# Side-chain replacements in a minibinder against the Smg homolog

The target is the protein Smg homolog from *Vibrio cholerae* serotype O1.

Target sequence: MMMDILMYLFETYVHSDADLQVDQDQLEDELLRAGFHQKDIYKALHWLEELAALQQTDAQTAIAKSAPTSMRIYAPEEIERLDLESRGFLLFLEHINVLTPETREMVIDRVMGLETDEFELDDLKWIILMVLFNVPGNENAYTVMEELLYSKEQGILH

Starting binder: SDEGLTPEEREEREERRRLRRERRRLKREIFDLRKEAKDKGKESEEVKSIRLAFVIIGFILAMGVLTEKMIERLEDLKERLEEILA

Predicted complex (target, then binder):
Amino acid sequence: MMMDILMYLFETYVHSDADLQVDQDQLEDELLRAGFHQKDIYKALHWLEELAALQQTDAQTAIAKSAPTSMRIYAPEEIERLDLESRGFLLFLEHINVLTPETREMVIDRVMGLETDEFELDDLKWIILMVLFNVPGNENAYTVMEELLYSKEQGILH
Amino acid sequence: SDEGLTPEEREEREERRRLRRERRRLKREIFDLRKEAKDKGKESEEVKSIRLAFVIIGFILAMGVLTEKMIERLEDLKERLEEILA
């Protein structure tokens, strides 16, 4: 439900001349006309607002854990959604400095805010890109993440 | 390498390279605009709605390989953001 609304909105903005200044009331009306239920629309728009709010994150000095004992311990509800492969991917990204502890927690928070029955690694990759794009100062991390995901175009270095 | 490619395959590969360069340019310029919007982004209703638009732009970029139409769409969105932020 929520993911369908998010995909509908993104497809609409990719393929139409929709105005960037469309306010939230106009978005709600369009989604209602598309047949989505109002409660699901509110949840999706709220999720997007929380993602957009990351753009206002001030650069914060955080004491980074530097020892191997700094592995993130996951709560039971997080483990249900983030399987072993997903958690390993997050750890890998942190080891190569694509994620920091701060952006890792933002990613996990965005993941846990989705109302979905199934969550796969490809969904996680997408959320990571969305978080890194929106958090100021993560432009290099975003570019590295893109290169990891799209390196299928063999040998092209930019 | 281009060795062994047909002329059509070479042309397609060159077009994909061009589109990737344009995507990268637009990404950089849009990152600059997002920083500008953050610096201005207090209580203005226009700036608040711009934040949601940046989320959508980020999604288009996250599709990875963009078509010519997607590049044109990003260019149009960027220009409208420039107008709003001016």

All structures and effects described here are computed from models of the interface, not measured.

## R51N/F54V/G64Q

With R51N/F54V/G64Q, computed binding goes down, and the starting design remains the parent. On binder helix 2, N51 keeps the backbone hydrogen bond to target Q55 but loses the arginine's packing against Q55 and Q56. V54, like the phenylalanine, only grazes the target, while the loop residue Q64 settles against target Y150. The binder also shifts, and no single replacement can be blamed.

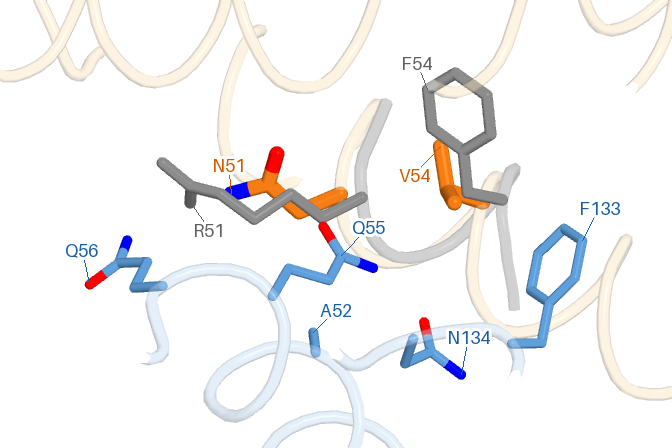
R51N and F54V near target Q55, Q56, F133 and N134, with old side chains gray, new ones orange and target residues blue. The close-ups each come from a single predicted structure, whose polar contacts are dashed; the discussion ignores those that don't recur across predictions.

## A53I

A53I is predicted to be helpful, and this design becomes the parent. The helix 2 alanine hardly reaches target L20, whereas isoleucine rests against V22 in the same loop. The larger side chain plausibly covers this nonpolar patch better. Binder K69 also gains a salt bridge to target D17.

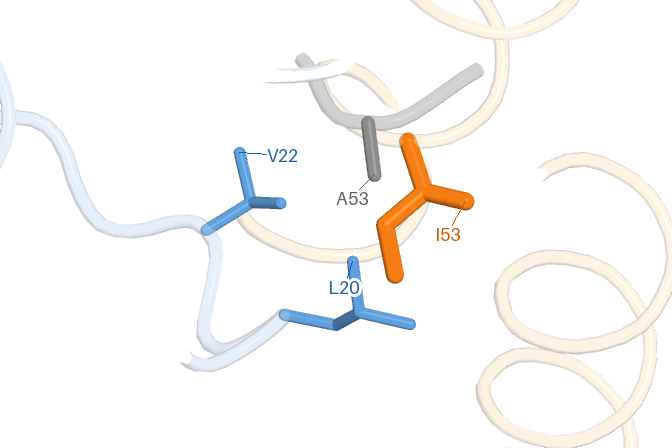
A53I beside target L20 and V22.

## R23T

Computed binding rises sharply with R23T, which is carried forward. On helix 1, the arginine's salt bridge to target E146 gives way to a glancing contact with target F133. The binder shifts: its R16 and R20 now engage E146, while its K27 lets go. Since threonine itself contacts so little, the gain may come from this repositioning.

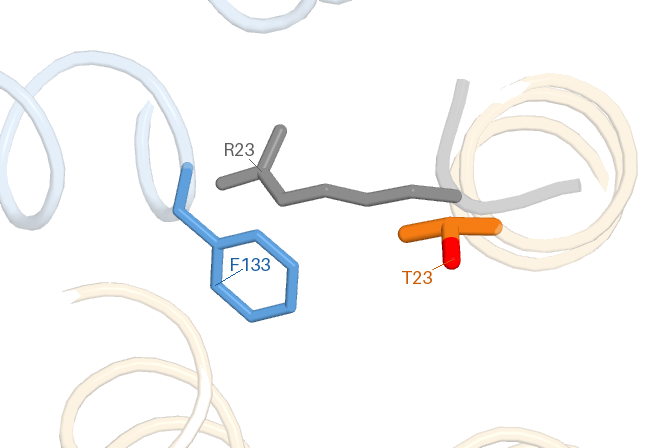
R23T near target F133, with the old binder laid onto the new pose.

## I60P

I60P is predicted to be harmless, and the parent is retained. In helix 2, proline keeps the isoleucine's contacts with target F10 and V14 but not Y13. Proline often disrupts helices, yet seems tolerated here, perhaps because it lies near the helix end.

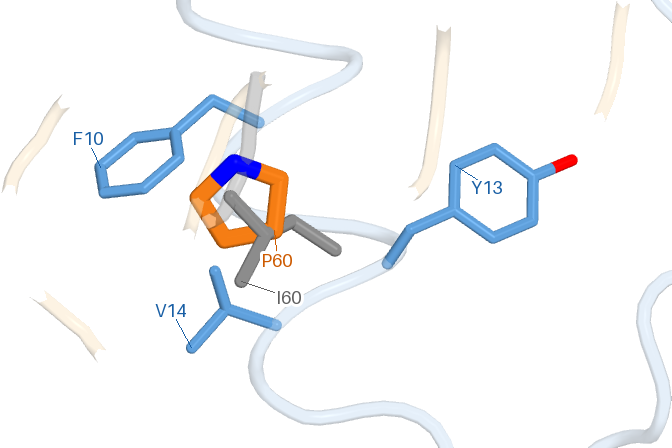
I60P against target F10, Y13 and V14.

## R24N/I53A/I60P

By the model, R24N/I53A/I60P is about as likely to bind as the parent, and it is not adopted. Binder position 24, on helix 1, trades packing against target E139 for a hydrogen bond to T143, and P60 again loses target Y13. Either residue at position 53 reaches target L20, so isoleucine may matter less in this pose, although the other replacements could mask a cost.

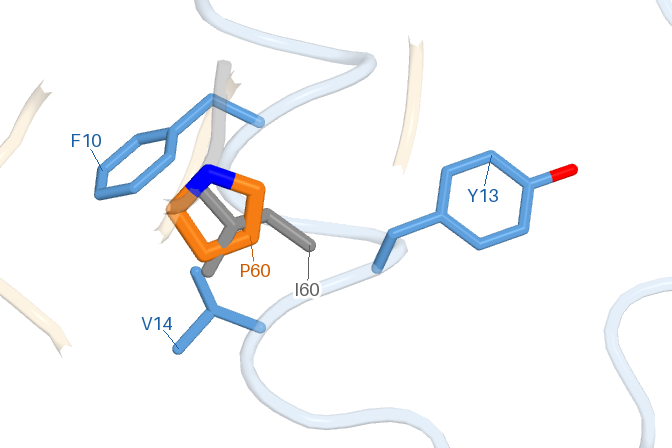
I60P in the combined design, with target F10, Y13 and V14.

## S49H

S49H leaves computed binding about level and is not kept. The helix 2 serine hydrogen-bonds to the backbone of target V22, whereas histidine lies against neighboring D23. One modest contact appears to substitute for another.

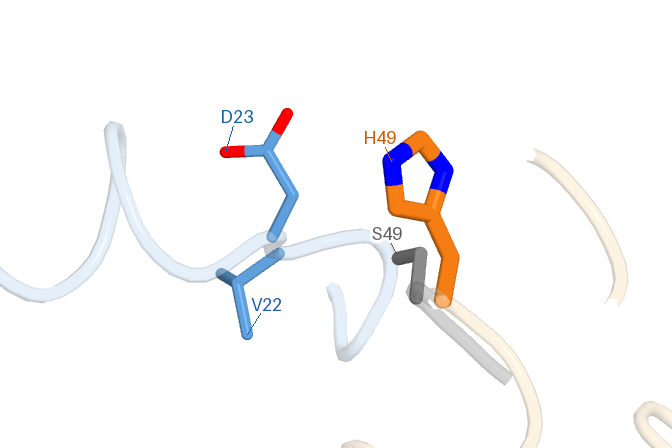
S49H beside target V22 and D23.

## R73E

The charge reversal R73E is predicted to be harmless, and the parent stands. On helix 3, arginine hydrogen-bonds to the backbone of target Y13 and S16. Glutamate bonds instead to the backbone of target L20 and still leans on that residue, despite sitting near the like-charged target D19. A positive charge therefore seems dispensable here.

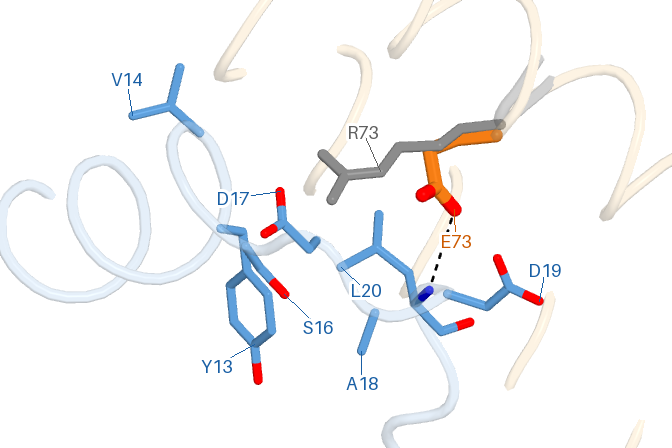
R73E with target Y13, S16, D19 and L20.

## V55K

V55K makes the design far less likely to bind, by the model, and is discarded. The helix 2 valine sits against target L51 and A52. With lysine, the binder cannot be placed reliably, so its new contacts are unknown. A long, charged side chain probably cannot be accommodated on this nonpolar surface.

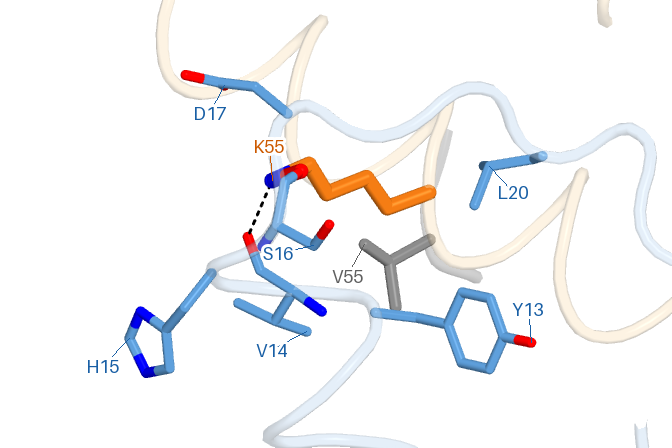
V55K, with the old binder laid onto the new pose and target Y13 through D17 and L20 drawn.

## F54A

Computed binding falls steeply with F54A, so the parent is unchanged. In the parent, this helix 2 ring lies against target Q55, F133 and N134, while the alanine design has no dependable binding arrangement. A methyl group presumably cannot replace the ring's broad packing surface.

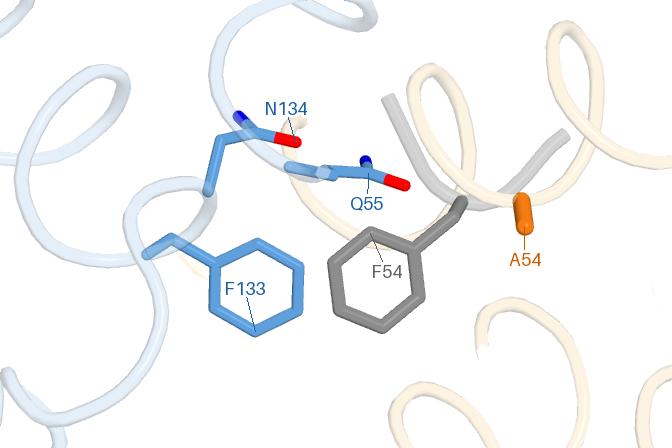
F54A near target Q55, F133 and N134.

## R34H/F54L/M70V

R34H/F54L/M70V is predicted to be very harmful and is dropped. On helix 1, H34 loses the arginine's hydrogen bond to target Q55. Binder L54 still meets target Q55 and F133 but not N134, and V70 on helix 3 loses the methionine's faint contact with target V14. Removal of the ring is a plausible cause, given F54A, but is not isolated here.

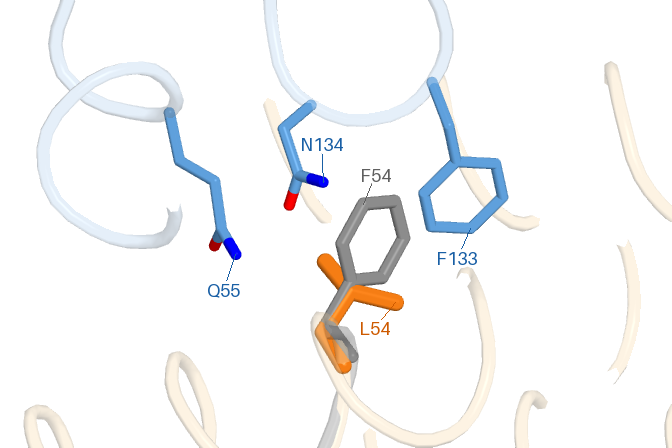
F54L with target Q55, F133 and N134.

## K27L/F54T/F59Y

For K27L/F54T/F59Y, computed binding goes far down, and the parent stays. In the parent, K27 hydrogen-bonds to the backbone of target F133, F54 lies against that same residue, and F59 on helix 2 nestles among target L6, F10, W126 and M130. The new complex is too uncertain to interpret. Leucine cannot form the lysine's bond, threonine lacks a ring, and tyrosine brings a hydroxyl to a hydrophobic pocket, so any of them could contribute.

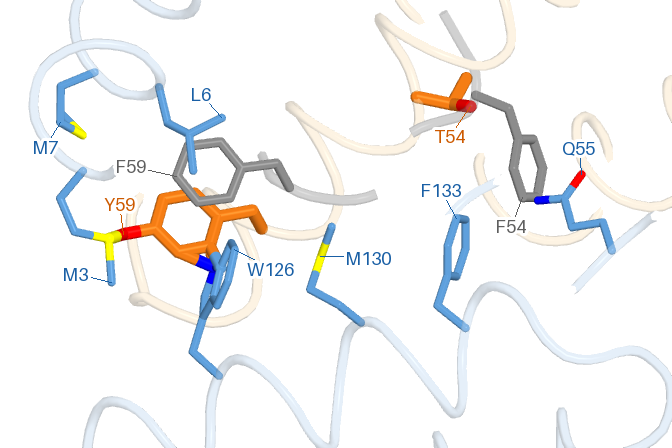
F59Y and F54T with target L6, Q55, W126, M130 and F133.

## R13Y

R13Y makes little difference to computed binding and is not carried forward. On helix 1, tyrosine keeps the arginine's packing against target E153 but gives up the salt bridge, suggesting that this charge pair contributes little.

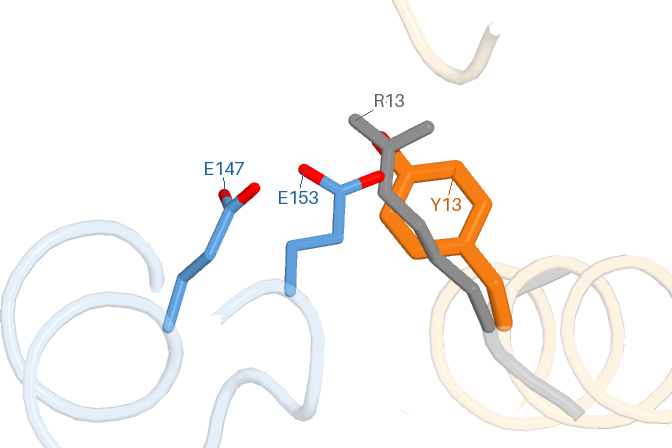
R13Y near target E147 and E153.

## T23R/I60P/R73K

T23R/I60P/R73K is slightly more likely to bind, by the model, and becomes the parent. Where threonine only brushes target F133, the restored R23 lies along F133 and Y142 and pairs with E146. P60 retains target F10 but loses Y13 and V14. K73 keeps the hydrogen bond to the backbone of target S16, loses that to Y13, and rests on V14 rather than L20.

No replacement can be credited alone. Threonine is evidently not required at position 23, and the contacts do not fully explain its earlier benefit.

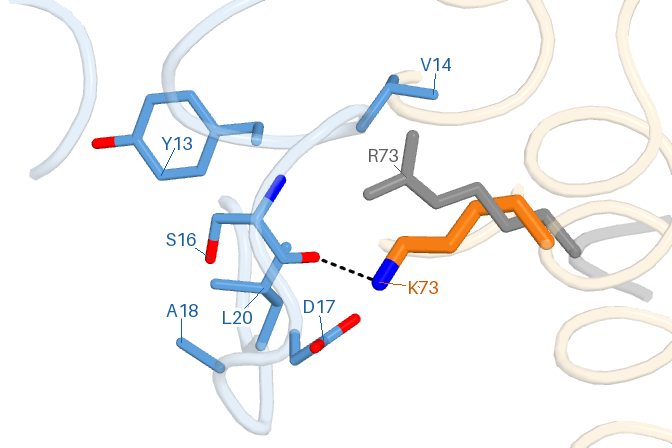
R73K with target Y13, V14, S16 and L20.

## R16Y

R16Y is predicted to be harmless but brings no gain, so the parent is kept. This helix 1 position exchanges a salt bridge with target E153 for a hydrogen bond to E146, apparently an even trade on this acidic surface.

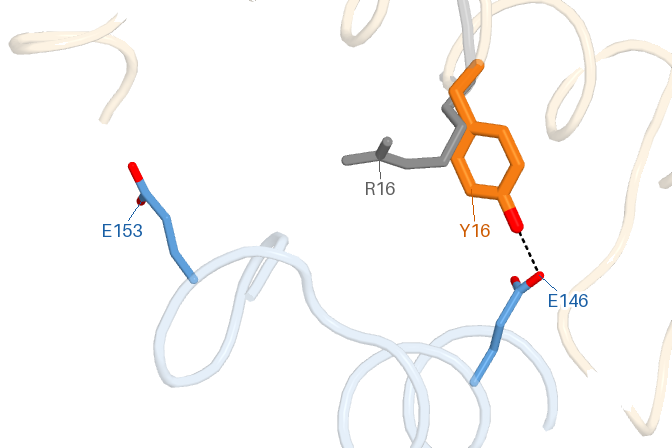
R16Y near target E146 and E153.

## What the predictions favor

The best design carries A53I/I60P/R73K, and its computed binding is far above that of the start.

Final binder: SDEGLTPEEREEREERRRLRRERRRLKREIFDLRKEAKDKGKESEEVKSIRLIFVIIGFPLAMGVLTEKMIEKLEDLKERLEEILA

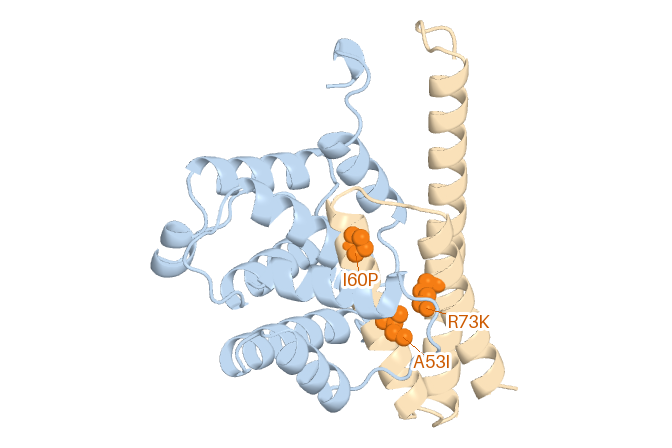
The final complex, with the target pale blue, the binder pale orange and side chains that differ from the start as orange spheres.

The predictions favor a hydrophobic face on binder helix 2. The clearest preferences are an aromatic ring at 54, against target F133 and N134, and a compact nonpolar residue at 55, against target L48, L51 and A52. Isoleucine at 53 helps in the starting context. Binder F59 occupies the pocket around target L6 and M130 and seems worth keeping, although it is never replaced alone.

Around this core, basic residues on binder helix 1 meet target E139, E146, E147 and E153. Binder K27 and R34 supply hydrogen bonds, though their separate importance is untested. Binder positions 13, 16, 49, 60 and 73 each tolerate a quite different side chain. The models argue chiefly against placing a long, charged residue at 55 and against shrinking F54, a change found only in designs with lower computed binding.